Binder design against ribosomal protein bL25

The target is large ribosomal subunit protein bL25 from Bacteroidota.

Target sequence: MKSVSISGSPRENVGKRDAKEQRKNGMIPCVLYGGEKQYQFVVAKNEFKNLIYTPEVKYAVISIDGKEIPAILQASQFHPITDELLHVDFLEILENKPVTIALPIKIMGTSPGVLRGGKLVKKVRKLKVRGMLNDIPEFIPVDISGLDIDNSVKVNELKIDNITFVENPNAIVTMVLSTRNVEEAPTEEA

Starting minibinder: SFASLFYYYLFGPEEKLLEKLKEMLESYNPEEREEIKELMEFLKEMGEEDSEEYKLLEEYYNQ

The predicted pose of the binder on its target:
């Protein structure tokens, strides 16, 4: 997994009034938890470009109180009308402990079922995985090269070194369905 | 902005992306065509060509 460095400034005052003032100044209130200490801090809005406003899943290295603390993005809050970033929760990555994170799937290869006019259906967009940070990929590759009409890929068919899926192993990830059009069964008039 | 749609795809609930996309497209203008193209390319790379989100973007891109 790739990292993004961000700079945190500790908050001396916390609360809704202070949070609104920080946002007016271009600073986003954040919290970091899951380790020995909880941190309440602010980060300049533009530092989230490569963490939140990007097509890739990354973890943060937060520079705060003279320390660099690795953390995963746990939650973000956006204003329901303006879509402005309001608050960010971070979960600290602890040494020698696995992390659980949802990763997007990425379809790889070309399905013979789709080439024959079948429809590829993704049943899920993301899958939860558990592993050490260095073993976690940016996405879950799902190879559809062997997928013909009425075939599927299940979670238990996916293999990534040193990680486990936190999902039902029999859950369908993607499948190819027949379409209405081309494939006739002409002989079964009876 | 359309860049926040990456967040909704990667981290948000399954249905949130379509909801936010519809809201943003209500005020769509032709100058945003490049941003729509980038999101379409992302969705295609992720195997979402048949999704309602992709079809809606494609409709607006081809206006």
């Amino acid at each position: 997994m790739k990292s993004v460095s961000i700079s945190g400034s500790p908050r001396e005052n916390v609360g809704k009034r202070d949070a609104k003032e920080q946002r007016k100044n271009g600073m986003i209130p954040c919290v970091l938890y899951g380790g020995e200490k909880q941190y309440q801090f602010v980060v300049a809005k533009n530092e989230f470009k490569n963490l939140i406003y990007t097509p890739e899943v990354k973890y943060a290295v937060i520079s705060i109180d003279g320390k660099e603390i690795p953390a995963i993005l746990q939650a973000s809050q956006f204003h329901p009308i303006t879509d402005e970033l309001l608050h960010v929760d971070f979960l600290e990555i602890l040494e020698n402990k696995p992390v659980t994170i949802a990763l997007p799937i990425k379809i790889m290869g070309t399905s013979p079922g789709v080439l024959r006019g079948g429809k590829l259906v993704k049943k899920v967009r993301k899958l939860k995985v558990r592993g050490m940070l260095n073993d976690i990929p940016e996405f879950i590759p799902v190879d559809i090269s062997g997928l013909d009409i009425d075939n599927s890929v299940k979670v238990n068919e996916l293999k990534i070194d040193n990680i486990t899926f936190v999902e039902n192993p029999n859950a369908i990830v993607t499948m190819v369905l027949s379409t209405r059009n081309v494939e006739e069964a002409p002989t079964e008039e009876a | 902005s359309f860049a926040s749609l990456f967040y909704y795809y990667l981290f948000g609930p399954e249905e949130k992306l379509l909801e936010k996309l519809k809201e943003m497209l209500e005020s769509y203008n032709p100058e945003e065509r490049e941003e729509i193209k980038e999101l379409m390319e992302f969705l295609k790379e992720m195997g979402e060509e048949d999704s309602e989100e992709y079809k809606l973007l494609e409709e607006y891109y081809n206006q």

All structures and binding outcomes here are computed predictions, with no experimental backing.

1. What is the binding consequence of S4→L? Prediction: enhanced binding. In binder helix 1, serine touches target Y53 and hydrogen-bonds to D83. Leucine gives up that bond but lies against Y53, D83 and now F78, while binder L10 gains contact with target E56. Covering the aromatic patch probably outweighs the lost bond. This design becomes the reference, the best so far.

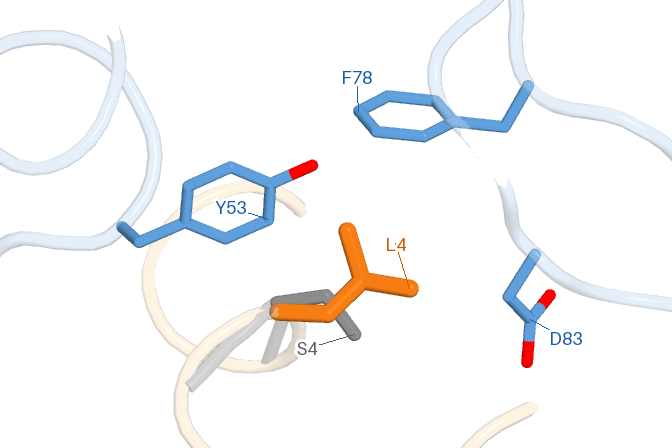
S4→L beside target Y53, F78 and D83, with the old side chain gray, the new one orange and target residues blue. Each close-up shows one of several predicted models, with close polar atoms joined by dashes; a bond that most other predictions lack is treated as absent in the text.

2. Is Y7→H a stronger binder than the reference, or a weaker one? Prediction: neither; it binds about equally. This helix 1 tyrosine rests against target I52, L73, S76 and F78 and hydrogen-bonds to the S76 backbone. Histidine loses L73 but keeps I52, F78 and a hydrogen bond to S76, so a smaller polar ring seems sufficient. The reference stands.

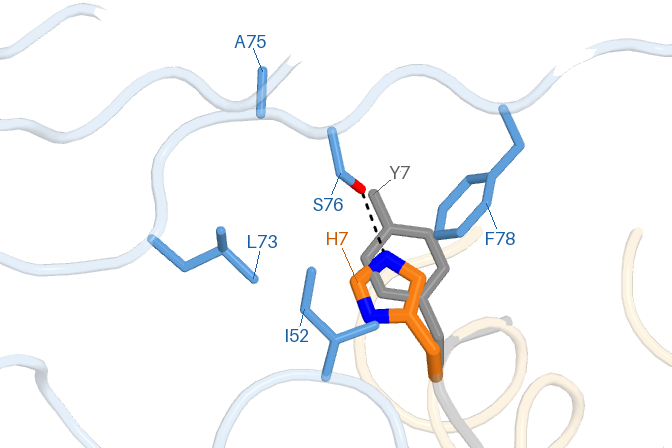
Y7→H among target I52, L73, S76 and F78.

3. How does L10→N affect complex formation? Prediction: complex formation is favored. Leucine, in helix 1, touches target P55, E56, V57 and P104. Asparagine keeps the V57 contact and hydrogen-bonds to the P55 backbone. Satisfying a backbone group in this target loop may be worth more than broader nonpolar contact. The mutation joins the reference.

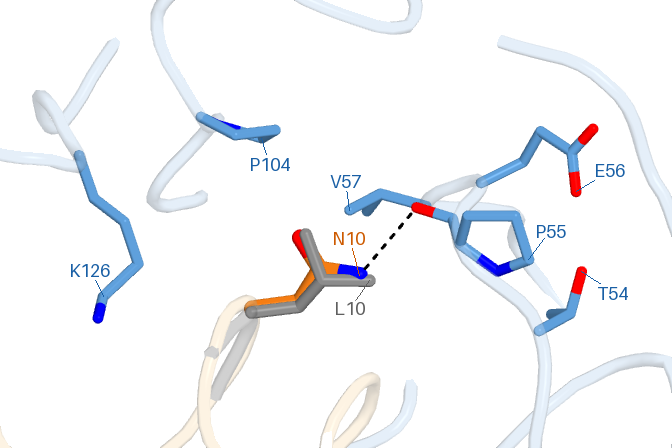
L10→N near target P55, E56, V57 and P104.

4. Is Y9→V/E48→Y worth pursuing for binding? Prediction: no, it binds far worse. Y9, in helix 1, hydrogen-bonds to target K122 and K126 and leans on R125; valine only grazes R125. In the binder loop after helix 3, tyrosine still touches K122 but loses glutamate's salt bridges to K122 and R125. The binder shifts: M46 gains a backbone bond to target I107, but L4 leaves target Y53 and F78, and Y7 leaves I52. Either mutation could be responsible, and neither is kept.

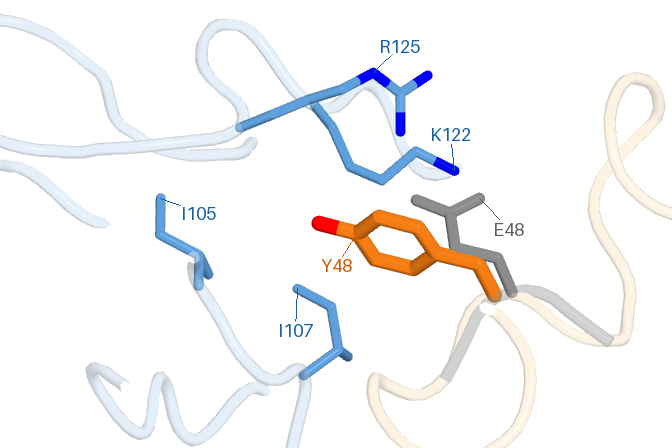
E48→Y near target K122 and R125, with the old binder laid onto the new pose.

5. What does G12→M/E48→D do to binding? Prediction: enhanced binding. Methionine, in the loop after helix 1, retains glycine's backbone hydrogen bond to target K126. Aspartate preserves the salt bridges to target K122 and R125, though it no longer lies along R125. Binder M46 gains a backbone-to-backbone hydrogen bond with target I107, while binder F11 loses V57. These small changes do not clearly explain the gain or single out either mutation. Both enter the reference.

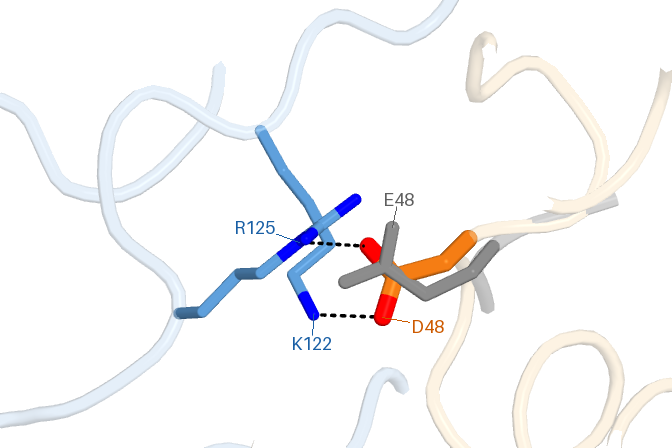
E48→D with target K122 and R125.

6. Which better describes N10→Y, stronger or weaker than the reference? Prediction: a much weaker binder. No reliable bound arrangement emerges. The asparagine that bonds to the target's P55 backbone and touches V57 is gone. Since leucine also lacks that bond yet is tolerated, the ring's bulk is the likelier problem. N10 stays.

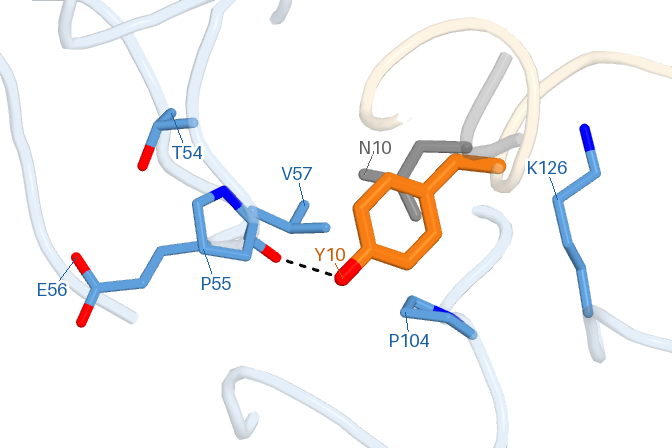
N10→Y near target P55, V57 and P104.

7. What effect does G47→R have on complex formation? Prediction: essentially none. Glycine, in the loop after helix 3, only brushes target I107 and K122. Arginine lies against I107 and hydrogen-bonds to the G109 backbone, but binder M46 loses its K106 contact and its backbone bond to I107. Gains and losses may cancel, and the reference is unchanged.

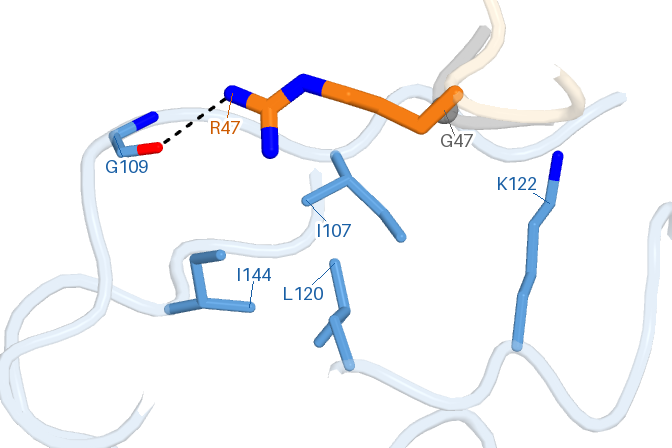
G47→R beside target I107, G109 and K122.

8. Is F6→K/N10→T worth pursuing? Prediction: no, binding is far worse, and the binder cannot be placed with confidence. In helix 1, F6 covers target T54 and P55, while N10 bonds to the P55 backbone. Lysine brings charge to a largely nonpolar contact, and threonine may be too short to make the bond. Their effects cannot be separated, and both are dropped.

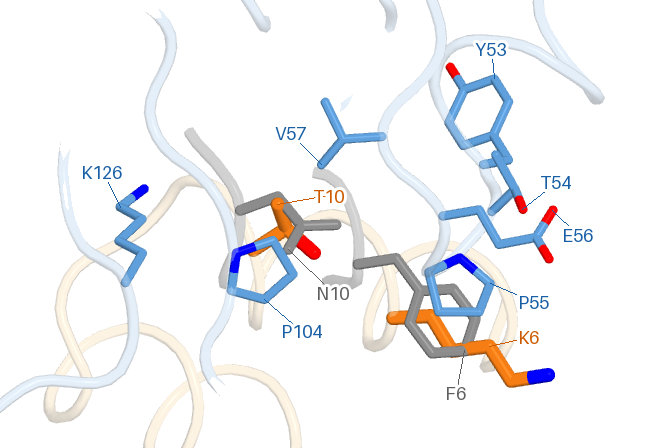
F6→K/N10→T near target T54, P55 and V57.

9. What is the binding consequence of N10→W/M46→L? Prediction: sharply reduced binding, with no dependable model of the complex. M46, in helix 3, touches target P104 and K106, and its backbone bonds to I107 and K122. Branched leucine might fit differently there, but tryptophan could account for the loss alone, given the result with tyrosine at position 10. Neither is retained.

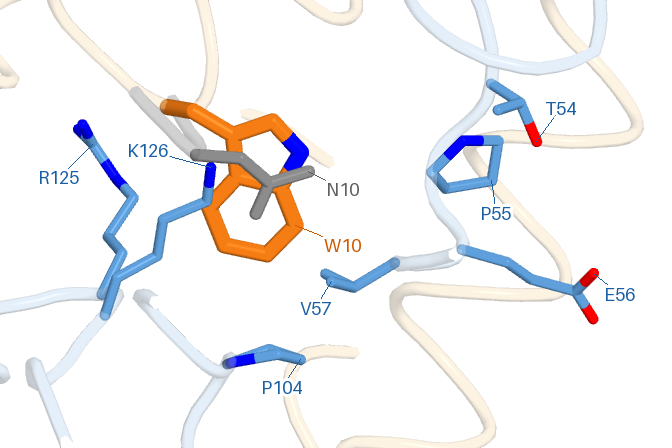
N10→W near target P55, V57 and P104.

10. Is G47→S stronger or weaker than the reference? Prediction: neither; it binds equivalently. Serine makes fuller contact with target I107 than glycine does, while binder M46 again loses its backbone bond to I107. This loop position appears to accept short or long side chains without net benefit. Glycine stays.

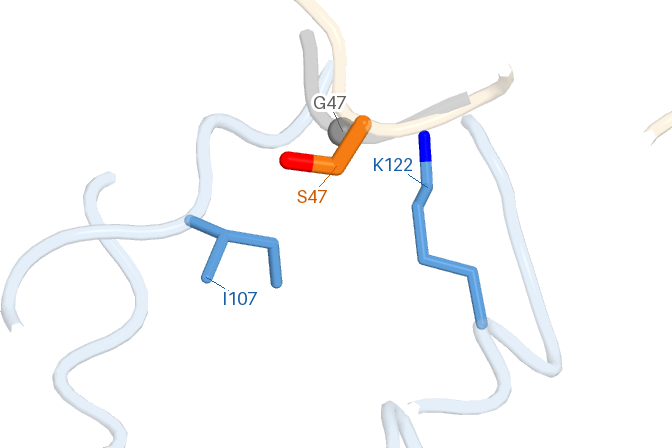
G47→S beside target I107 and K122.

11. How does E45→D affect complex formation? Prediction: it is about unaffected. This helix 3 glutamate lies along target K106 and forms a salt bridge with it. Aspartate keeps only the bridge, suggesting that the extra length contributes little. The reference keeps E45.

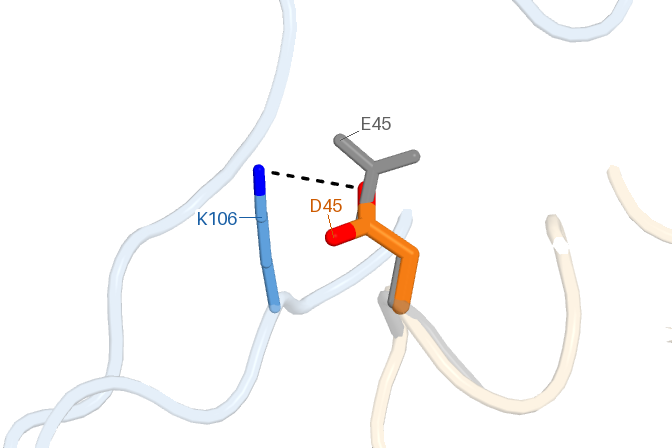
E45→D with target K106.

12. Is E53→A worth pursuing for binding? Prediction: no, it binds far worse. Binder E53, in helix 4, forms a salt bridge with target R125. Alanine cannot, and no trustworthy complex is found. This charge pair may help anchor the binder, although the contacts alone do not explain so large a loss. E53 remains.

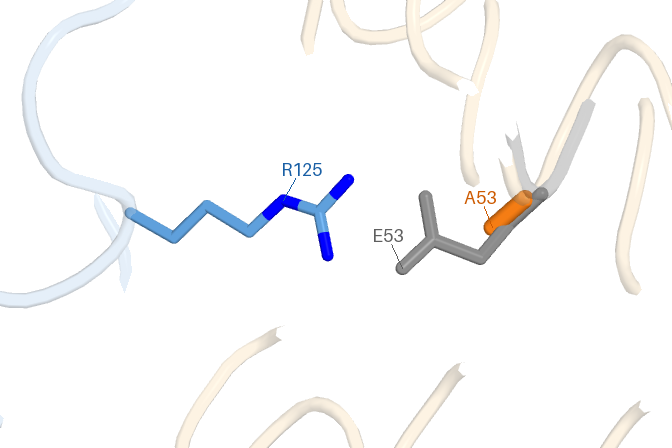
E53→A near target R125, with the variant laid onto the earlier design's pose.

13. What does E14→Q do to binding? Prediction: essentially unaltered binding. In the reference, this helix 2 glutamate both touches target R125 and pairs with its charge. Neutral glutamine keeps the contact without the salt bridge, which may be dispensable because binder D48 and E53 also engage R125. The mutation is not adopted.

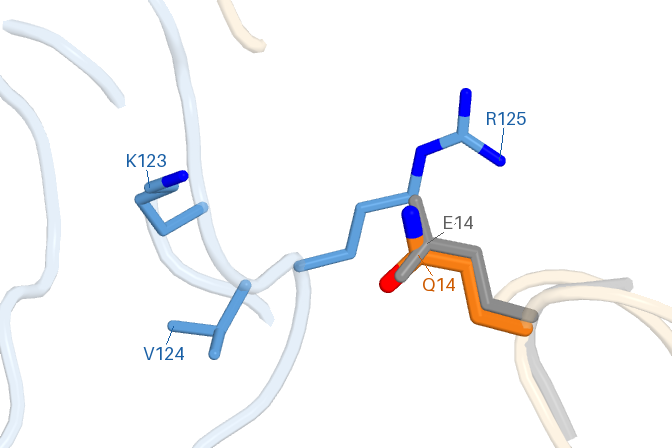
E14→Q beside target R125.

14. Which better describes Y7→L, stronger or weaker than the reference? Prediction: a much weaker binder. Leucine still touches target I52 and F78 but loses L73 and S76, including the hydrogen bond. Binder F6 gains contact with target Y53 as binder A3 loses it. Histidine also gives up L73 without penalty, so the missing S76 bond or flat ring is the likelier cause. Y7 stays.

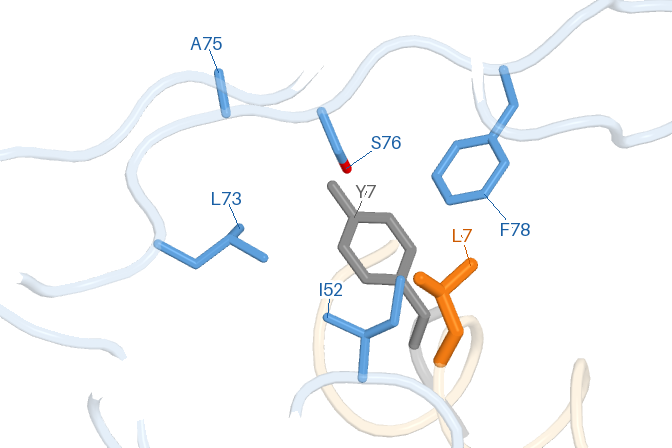
Y7→L among target I52, L73, S76 and F78.

15. What effect does F6→M/Y9→N have on complex formation? Prediction: it is strongly disfavored. The binder docks differently. Position 6 moves from target T54 and P55 to I52, Y53 and F78. Asparagine 9 abandons target K122 and R125, instead touching P55 and hydrogen-bonding to the T54 backbone and K126. The two aromatics may hold helix 1 in register, but their contributions are not separated here. The reference stands.

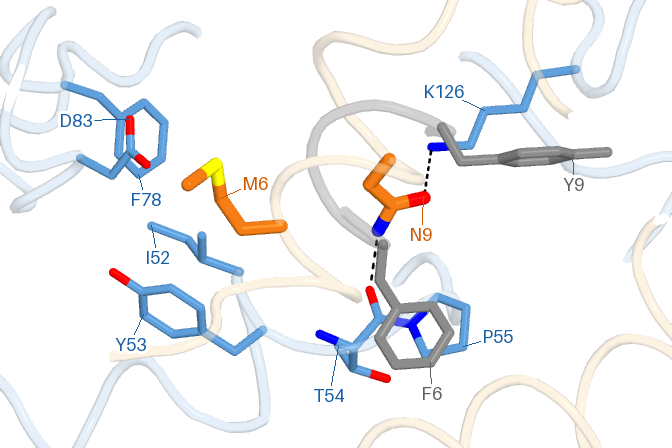
F6→M/Y9→N with target I52, Y53, T54, P55, F78 and K126.

16. Is L4→F/F6→M worth pursuing? Prediction: no, it binds far worse, with no convincing docked structure. Phenylalanine may crowd the space leucine occupies against target Y53, F78 and D83, while methionine removes the ring covering T54 and P55. Because F6→M also appears in the previous design, L4→F cannot be judged alone. Both are discarded.

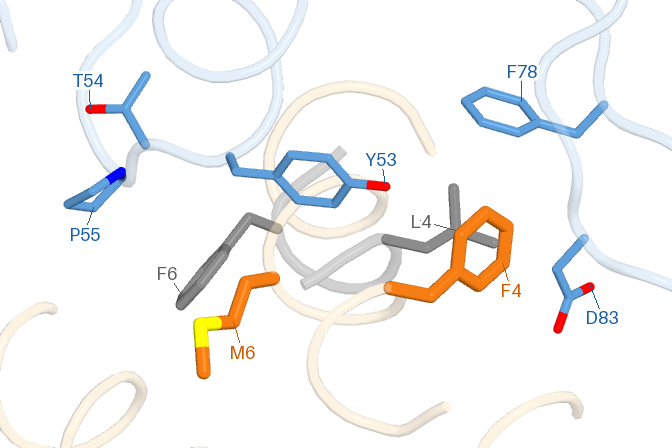
L4→F/F6→M near target Y53, T54, P55, F78 and D83.

17. What is the binding consequence of E14→D? Prediction: about unaltered binding. Aspartate still touches target R125 but moves its salt bridge from R125 to K126. Along with the glutamine result, this suggests that binder position 14 needs no particular charge partner. E14 is kept.

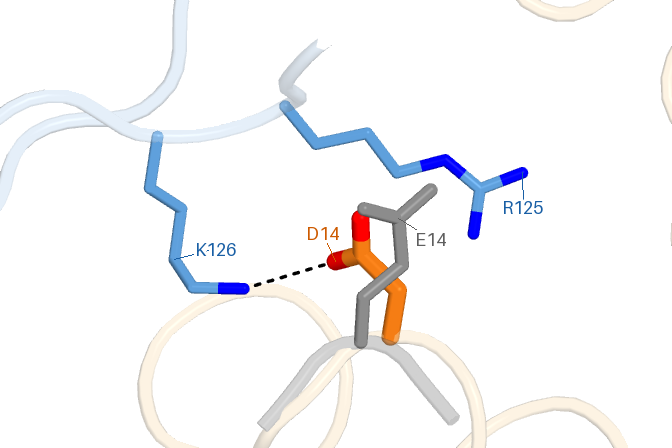
E14→D with target R125 and K126.

18. Is F6→L stronger or weaker than the reference? Prediction: much weaker. Leucine is also hydrophobic, yet it yields no credible complex. This mutation isolates position 6 and suggests that the flat ring against target T54 and P55 matters, as aromatic rings stack well on proline. That fits the losses in the designs carrying lysine or methionine here. F6 stays.

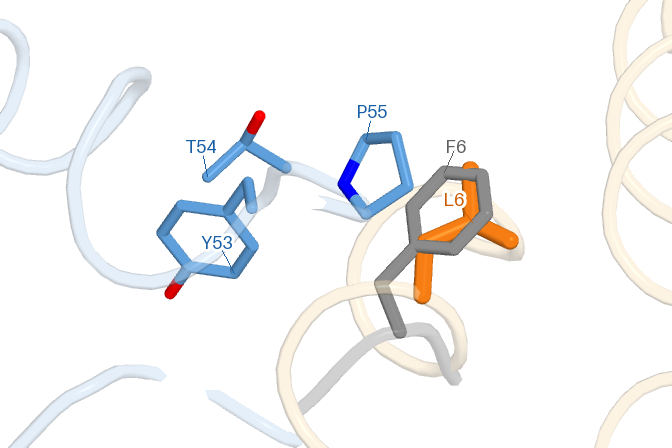
F6→L near target Y53, T54 and P55, with the variant laid onto the earlier design's pose.

The best design overall is design 5, carrying S4→L/L10→N/G12→M/E48→D. It has a confidently modelled interface and is predicted to bind far better than the starting minibinder.

Its sequence: SFALLFYYYNFMPEEKLLEKLKEMLESYNPEEREEIKELMEFLKEMGDEDSEEYKLLEEYYNQ

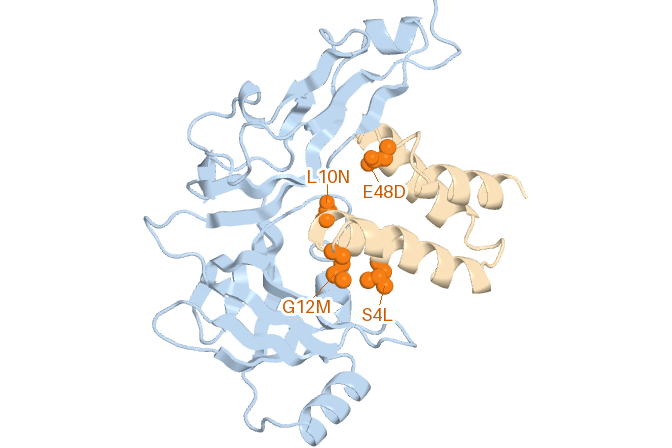
The final complex, with the target pale blue, the binder pale orange and side chains that differ from the start as orange spheres.

The predictions favor a binder whose first helix carries much of the interface. They favor leucine at position 4 against target Y53 and F78, phenylalanine at 6 over target P55, and a hydrogen-bonding ring, tyrosine or histidine, at 7 beside target S76. At 10, they favor asparagine reaching the target's P55 backbone.

Facing the target's basic K122 and R125, the predictions favor glutamate at binder position 53, and probably an acid at 48 and tyrosine at 9, although those two were changed only in combinations. Binder positions 14, 45 and 47 tolerate the substitutions tried, without gain. The changes to avoid are replacing the rings at 6 or 7 with aliphatic side chains, putting a bulky aromatic at 10, and removing the acid at 53.